# Designing a minibinder against ribosomal RNA large subunit methyltransferase H

The target is ribosomal RNA large subunit methyltransferase H from Bacillota.

Target sequence: MKINIVAVGRLKEKFWEDAVKEYTKWLEKYCECRVIEIPDGRTPEAEGIEIKKKVSGCVIACDVQGKLISSEDLADMIDKKASAGKSELTFLIGGSEGLSAEVKNLAEEKISFGRATFPHRMMRAILCEQIYRAFTILHHTPYHK

Starting binder: SPANKGIKLTPEQVDAQTDKQIRALTFAFKKAKKRAEEEGDPAPLLSFYKYADELVENAPKNEMEQLAEEIEKAIKKVMQ

A model of the two together, with the target as the first chain:
Amino acid sequence: MKINIVAVGRLKEKFWEDAVKEYTKWLEKYCECRVIEIPDGRTPEAEGIEIKKKVSGCVIACDVQGKLISSEDLADMIDKKASAGKSELTFLIGGSEGLSAEVKNLAEEKISFGRATFPHRMMRAILCEQIYRAFTILHHTPYHK
Amino acid sequence: SPANKGIKLTPEQVDAQTDKQIRALTFAFKKAKKRAEEEGDPAPLLSFYKYADELVENAPKNEMEQLAEEIEKAIKKVMQ
Repeated sequence: MKINIVAVGRLKEKFWEDAVKEYTKWLEKYCECRVIEIPDGRTPEAEGIEIKKKVSGCVIACDVQGKLISSEDLADMIDKKASAGKSELTFLIGGSEGLSAEVKNLAEEKISFGRATFPHRMMRAILCEQIYRAFTILHHTPYHK
Repeated sequence: SPANKGIKLTPEQVDAQTDKQIRALTFAFKKAKKRAEEEGDPAPLLSFYKYADELVENAPKNEMEQLAEEIEKAIKKVMQ
């Protein structure tokens, strides 16, 4: 299974770089994982043009107004997409102003981990951890309670 | 105010949201601590402290205070 994480902006802090790098290393146990950075643009629409060049497979947008999901919900979603023959998933994280409407309409799923705005660099770490947690649920590995 | 009517979370959803944030910060702290210990230099921890301090204003409370105490302790240990 292939998991792409397409995220706007650079991780400026070494502690976020190290955190994301370790979660993606853990993910290698379960999937082929790639993190693709999109440069910050002047607008979400400008960023959306570049995002569209990098998406492949089933597109899942992280959007604060998306469906609020638990870790079990994310695990179920990943499992159902794989069982339907969708072996490549692309998760999208926007910049500080979020994803454009065009990019959100491109997505097959729109999900949320909470209604509060997380700092977008923290959101990348949260997403990586939640995807890893979802795989541990599917594989019955003792990480999730 | 009508602007706030569309945002409702259950207490459980608020707790789950906060938990994800604290988990991410704790993991990032461990990375900053590892760098500081390996380099014999508190700079990675001071950088993390400044970042986390800004977030305390937005999320009160026990877990953030505990995190701040752990950061200060780790800085002191590296400075020895």

Nothing here was measured: every structure and every outcome comes from a predictive model.

## The binder's loops and helices

What happens when the starting binder takes the loop swap Glu63Met?

The modelled interaction gets stronger. Glu63 has no lasting contact, and Met63 only grazes target Thr117. Elsewhere, binder Asn4 gains hydrogen bonds to that threonine and meets target Ala116, so the benefit may be indirect. This design becomes the reference, the best so far and the basis for further swaps.

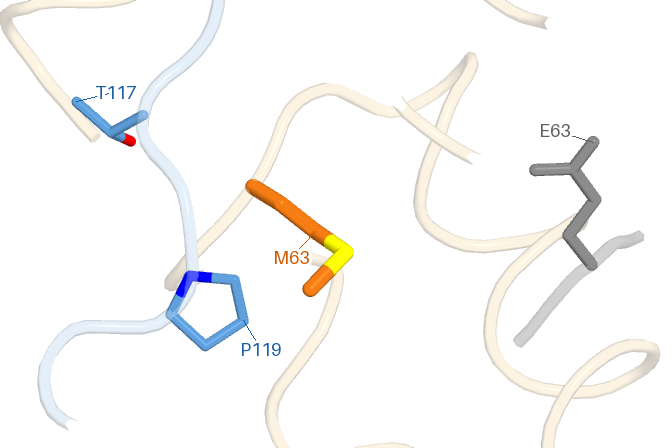
Glu63Met near target Thr117 and Pro119, with the old binder laid onto the new pose; close-ups show the old side chain gray, the new one orange and target residues blue. Throughout, dashed lines are the polar contacts of just the one model drawn; only those that persist from model to model count as bonds in the text.

How does Phe27Val, in the binder's first helix, compare?

It ranks worse and is dropped. The phenylalanine lies across target Ala19, Glu22, Tyr23 and Trp26. Valine keeps none of these contacts, and the binder adopts a different pose. A short, branched side chain probably cannot span this helical surface.

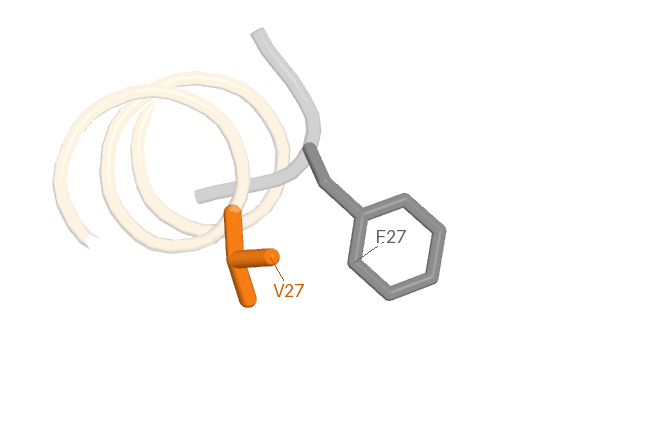
Phe27Val, with the old binder laid onto the new pose.

What do Ile7Val, Leu9Gln, Ala24Val and Tyr51Arg do together?

They underperform in silico, so the reference stands. The pose shifts, and none of the new side chains holds onto the target. Binder Ala24 had nestled against target Trp16, Met122 and Ile126, and Tyr51 against target Glu13, Phe15 and Trp16. Extra bulk or charge could disturb these largely nonpolar sites, but no swap can be singled out.

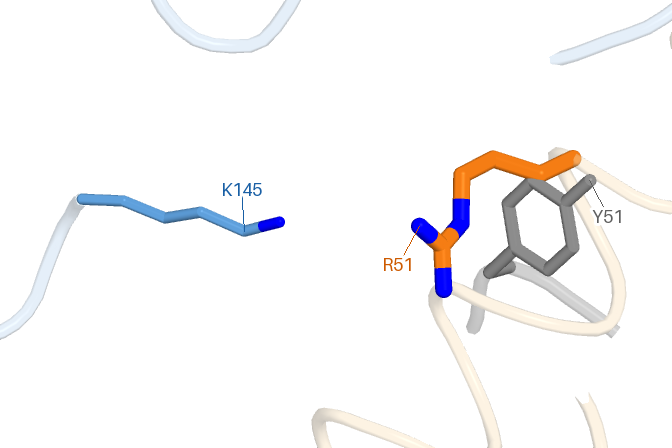
Tyr51Arg and target Lys145, with the old binder laid onto the new pose.

## Around binder position 20

What is the effect of Lys20Tyr, in the first helix?

The design is predicted to bind better and becomes the reference. Tyrosine keeps the lysine's contacts with target Phe113, Phe118 and Ile126 and also reaches target Gln130. An uncharged ring plausibly suits this mostly hydrophobic patch. Binder Leu55 also gains target Met122, although binder Gln17 loses a hydrogen bond.

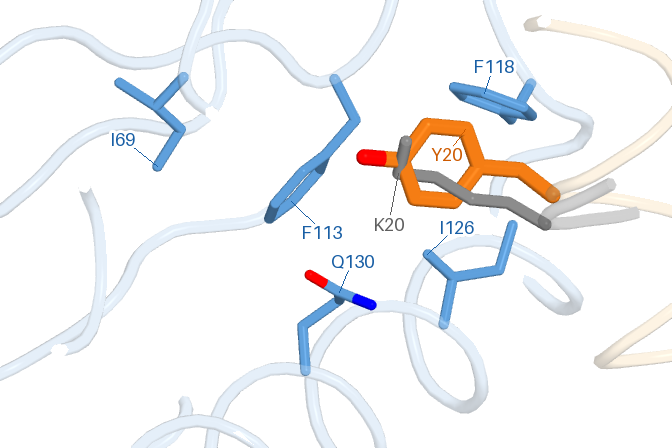
Lys20Tyr among target Ile69, Phe113, Phe118, Ile126 and Gln130.

What follows when the reversal Tyr20Lys comes with Gln21Ala, Lys31Phe and Tyr51Phe?

The combination outperforms the reference in silico and replaces it. Binder Phe51 gives up the tyrosine's hydrogen bond to target Trp16 and its contact with Glu13, but stays against Phe15 and Trp16 and reaches target Pro119, Arg121 and Met122. Binder Phe31 covers the same stretch as the lysine, without the salt bridge to target Glu22. Lys20 and Ala21 touch less than their predecessors. Better burial at 51 is a reasonable explanation, though this round cannot assign credit.

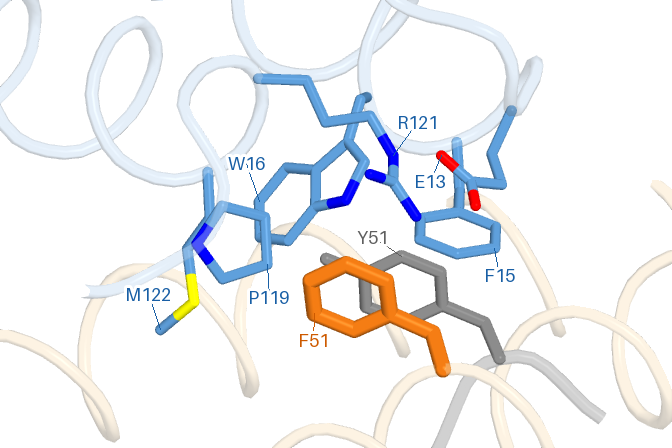
Tyr51Phe with target Glu13, Phe15, Trp16, Pro119, Arg121 and Met122.

How does the binder fare with Leu9Asn, Gln17Met, Lys20Arg and Ser47Asp?

The modelled interaction gets weaker, and the set is discarded. Binder Arg20 adds hydrogen bonds to target Gln130 and the backbone of Ile69 and Phe113. However, Met17 lacks the amide with which glutamine bonds to the backbone of target Arg115 and Ala116, and it loses target Phe118 too. Those losses may outweigh the gain. Contacts at binder positions 9 and 47 hardly change.

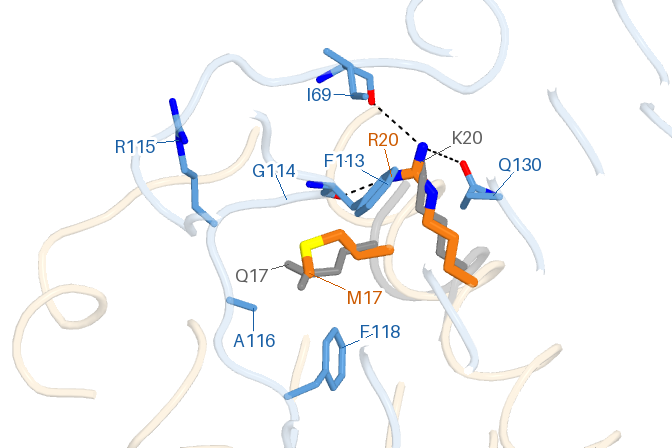
Gln17Met and Lys20Arg beside target Ile69, Phe113, Arg115, Ala116, Phe118 and Gln130.

What about Lys20Met, Leu25Val, Phe27Leu and Arg35Pro, all in the first helix?

They are predicted to be tolerated, with no clear gain, and the reference is kept. Binder Met20 adds target Ile126, while Val25 only brushes target Trp16 and Met122. Leu27 loses target Trp26 but holds the rest of its patch, and Pro35 gives up the salt bridge to target Asp18. That bridge seems dispensable here, although gains and losses may be cancelling.

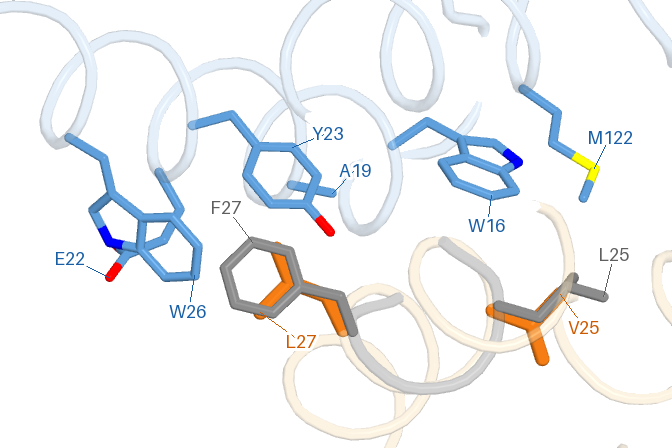
Phe27Leu and Leu25Val with target Trp16, Ala19, Glu22, Tyr23, Trp26 and Met122.

Where do Asn4Asp, Lys20Arg, Ala32Arg and Ser47Thr leave the design?

It is predicted to bind worse and is not carried forward. Binder Arg20 again forms its hydrogen bonds, and Asp4 bonds to target Thr117. But where Ala32 fits against target Phe15, Arg32 only skims it and Lys14; binder Phe31 also loses Phe15. Thr47 remains peripheral. Poorer cover of that target ring may be the cost, though the swaps cannot be separated.

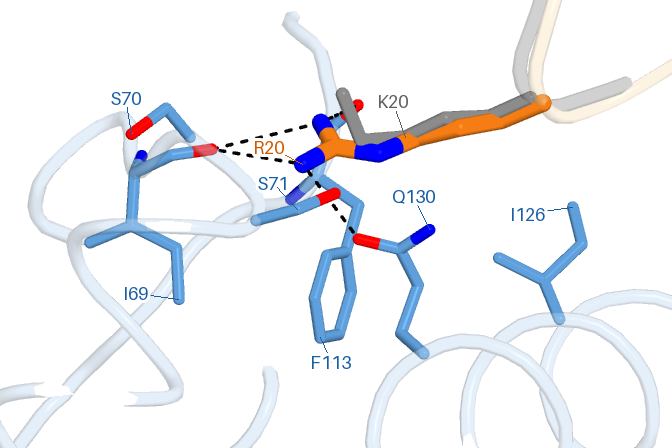
Lys20Arg near target Ile69, Phe113, Ile126 and Gln130.

## The face around target Phe15 and Trp16

What does Phe31His do on its own?

The design ranks about the same, and Phe31 stays. Histidine keeps the contacts with target Phe15, Asp18, Ala19 and Glu22 and adds a hydrogen bond to Glu22. This site mixes acidic and nonpolar groups, which may be why either ring serves.

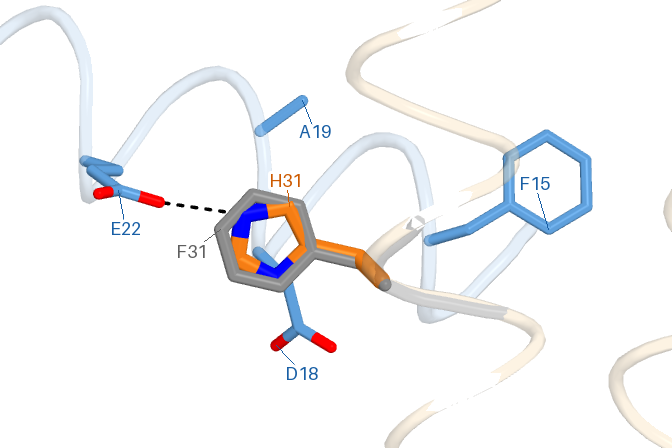
Phe31His against target Phe15, Asp18, Ala19 and Glu22.

And Leu25Gln, further back along the same helix?

This swap is predicted to be severely damaging and is rejected. Leucine rests against target Trp16 and Met122, whereas glutamine hardly reaches them. Valine also made only light contact, yet was tolerated in its combination. The likelier problem is therefore a polar amide in a hydrophobic site, more than the lost contact itself.

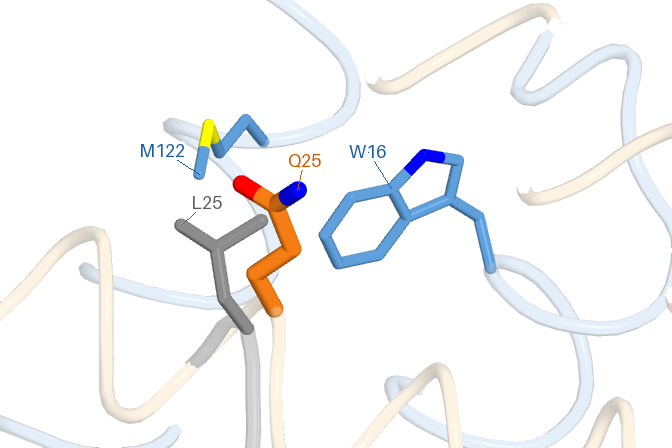
Leu25Gln beside target Trp16 and Met122.

What comes of combining Asn4Leu, Arg35Asn, Phe48Tyr and Leu55Ala?

The result ranks far worse, leaving the reference in place. Binder Leu4 loses the hydrogen bond to the backbone of target Thr117 and lies by Val64, Arg115 and Ala116 instead. Ala55 is too short to fill the leucine's place against target Phe118, Pro119 and Met122. Asn35 trades the salt bridge with target Asp18 for a hydrogen bond, and Tyr48 still meets target Phe15. Positions 4 and 55 are plausible causes, but neither is isolated.

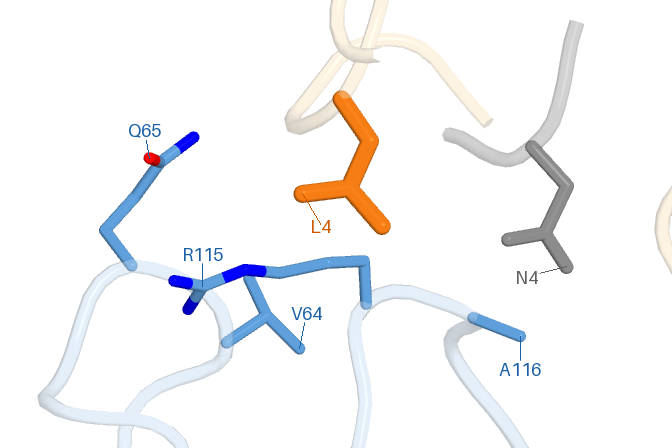
Asn4Leu near target Val64, Gln65, Arg115 and Ala116, with the old binder laid onto the new pose.

How do Gln13Glu, Arg23Ala, Leu25Tyr and Phe51Ser turn out?

The modelled interaction becomes much weaker, and none is kept. Binder Ser51 retains only a faint contact with target Pro119, and Tyr25 leaves target Trp16 for Phe118 while keeping Met122. Glu13 and Ala23 of the binder lose target Leu68 and Arg133, respectively. With positions 25 and 51 both withdrawing from Trp16, a loss of hydrophobic burial probably contributes.

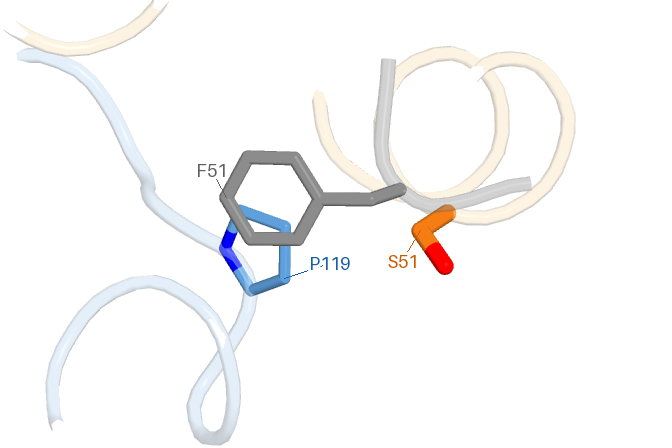
Phe51Ser and target Pro119, with the old binder laid onto the new pose.

What if Phe27Leu, Arg35Tyr, Ser47Asn and Phe51Tyr are made at once?

The design underperforms by a wide margin in silico and is set aside. Binder Tyr51 keeps only target Trp16, losing Phe15, Pro119, Arg121 and Met122. Leu27 again misses target Trp26, Tyr35 hydrogen-bonds to target Asp18, and Asn47 stays at the edge. Since Leu27 appeared in a tolerated set, the hydroxyl at 51 is a stronger suspect, though an unproven one.

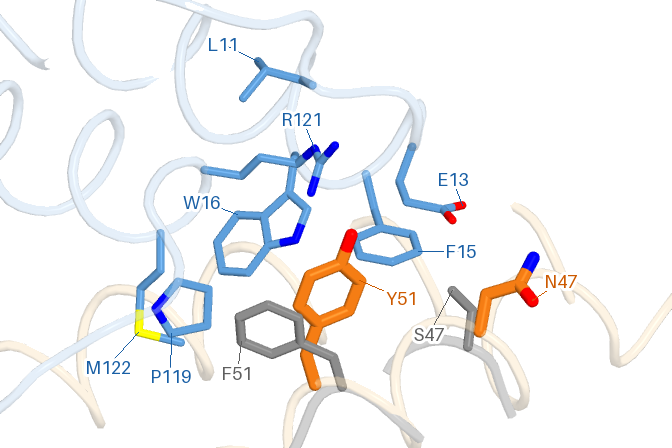
Phe51Tyr and Ser47Asn near target Glu13, Phe15, Trp16, Pro119, Arg121 and Met122.

How does the single swap Phe27Lys compare with the reference?

It is predicted to bind worse, so Phe27 remains. Lysine forms a salt bridge with target Glu22 and still touches Ala19 and Tyr23, but loses Trp26. Taken with the valine and leucine results, this suggests that a broad nonpolar side chain is worth more here than a charge pair.

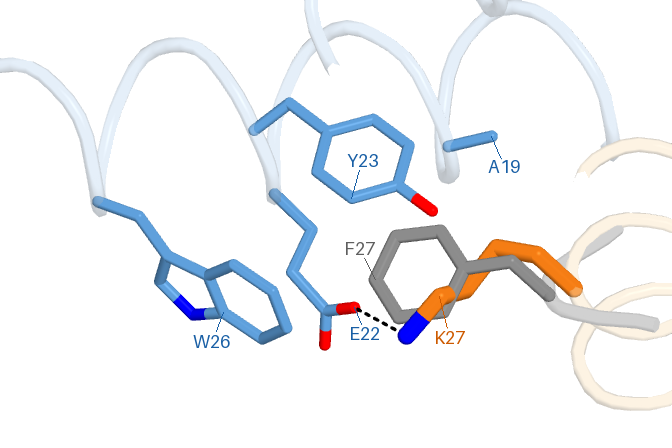
Phe27Lys with target Ala19, Glu22, Tyr23 and Trp26.

## Along target Phe113 to Arg133

What is the outcome of Ile7Glu, Lys20Tyr, Ala21Ile and Arg23Gln?

The ranking is essentially unchanged, as is the reference. Binder Tyr20 adds target Ile126 and a hydrogen bond to the backbone of Ile69, and Ile21 adds target Met122. Gln23 removes a positive charge near target Arg133 and meets Glu129, while position 7 remains marginal. The contacts do not explain why these apparent gains bring no advantage.

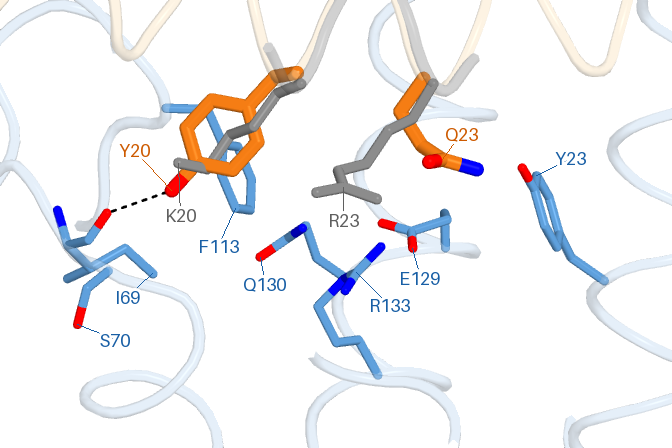
Lys20Tyr and Arg23Gln near target Ile69, Phe113, Glu129, Gln130 and Arg133.

What happens with Ala28Phe, in the binder's first helix?

The swap is predicted to be damaging and is not adopted. Alanine sits against target Phe15 and Trp16. The ring leaves Phe15 and reaches target Ala19, Ala125, Ile126 and Glu129, but the pose shifts and binder Gln17 loses target Gly114 and Phe118. The extra bulk seems to push the helix out of place.

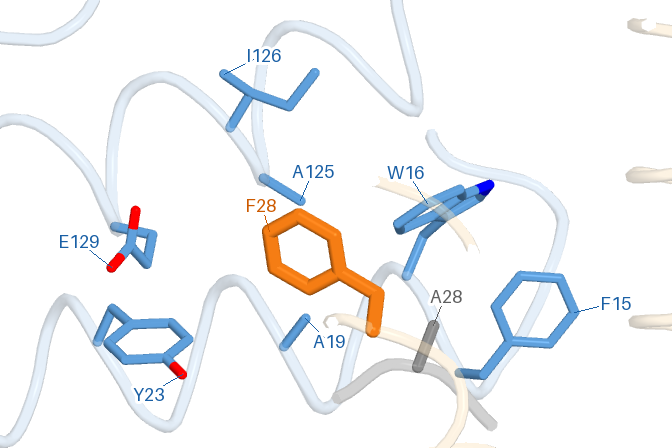
Ala28Phe among target Phe15, Trp16, Ala19, Ala125, Ile126 and Glu129.

How does Gln17Glu, in the same helix, fare?

The modelled interaction stays about level, and the reference keeps Gln17. Glutamate has less contact with target Ala116 and Phe118 but preserves the hydrogen bonds to the backbone of Arg115 and Ala116. Methionine, in a set that ranked worse, could not make them, so accepting these bonds may be this position's main job.

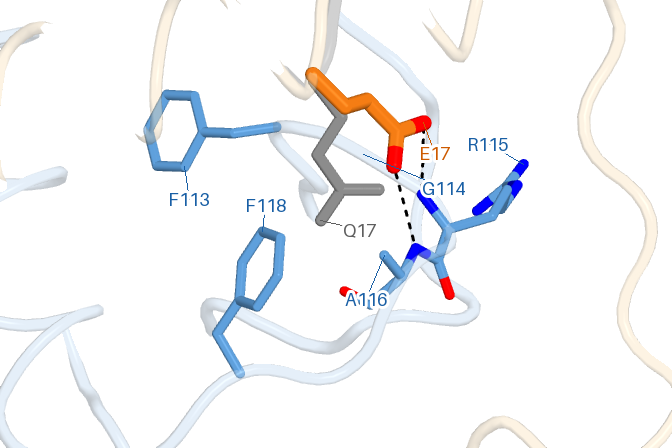
Gln17Glu beside target Gly114, Arg115, Ala116 and Phe118.

What does Leu55Trp, in the binder's second helix, bring?

It ranks worse, and leucine is retained. Tryptophan touches the same target residues, Phe118, Pro119 and Met122. Elsewhere, binder Ala3, Leu9 and Ala21 lose their contacts with this target loop, while Arg23 and Ala24 gain contacts on the target helix. The larger ring may crowd the loop.

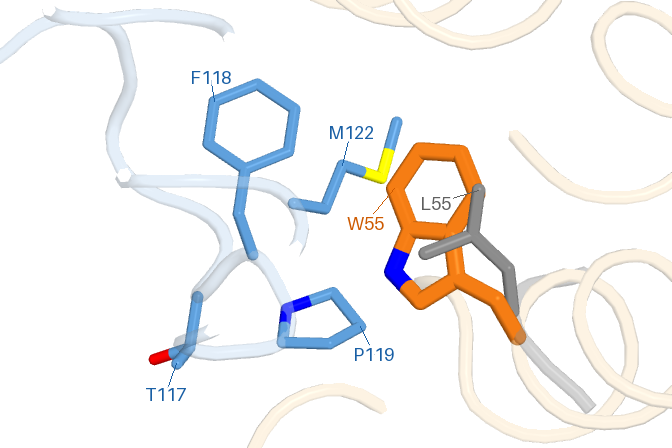
Leu55Trp with target Thr117, Phe118, Pro119 and Met122.

## The whole interface

The best design overall is the reference from round five, carrying Glu63Met, Gln21Ala, Lys31Phe and Tyr51Phe, with position 20 back at lysine. It ranks far better than the start, and its interface is predicted with confidence.

Final binder: SPANKGIKLTPEQVDAQTDKAIRALTFAFKFAKKRAEEEGDPAPLLSFYKFADELVENAPKNMMEQLAEEIEKAIKKVMQ

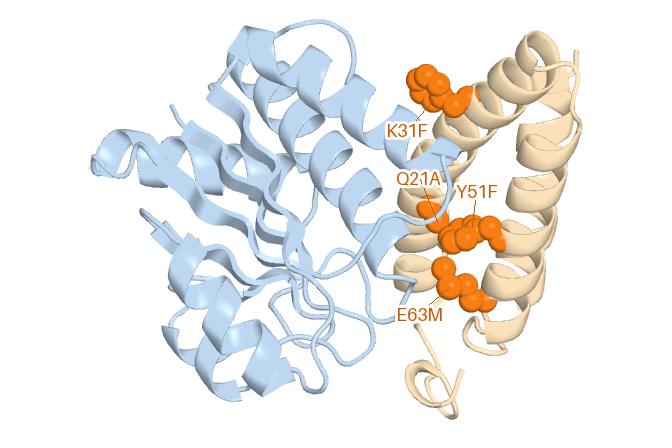
The final complex, with the target pale blue, the binder pale orange and side chains that differ from the start as orange spheres.

The predictions favor a hydrophobic centre over target Phe15, Trp16, Phe118, Pro119 and Met122. On the binder, that means leucine at 25 and 55, phenylalanine at 48 and 51, and small residues at 24, 28 and 32. Binder position 27 favors a broad nonpolar side chain that reaches target Tyr23 and Trp26. Single swaps support the choices at 25, 27, 28 and 55; the others rest on combinations and contacts.

Around that centre, the predictions favor hydrogen-bonding side chains at binder positions 4 and 17, facing the backbone of target Arg115 to Thr117, and methionine over glutamate at 63. Binder position 31 accepts phenylalanine or histidine. Position 20 depends on context: tyrosine helps as a lone swap, yet the best design has lysine.

The changes to avoid, according to the model, are polar groups at binder position 25 and probably 51, a short or charged side chain at 27, and bulky rings at 28 or 55. New hydrogen bonds and salt bridges generally do not make up for a poorer fit in the predicted hydrophobic centre.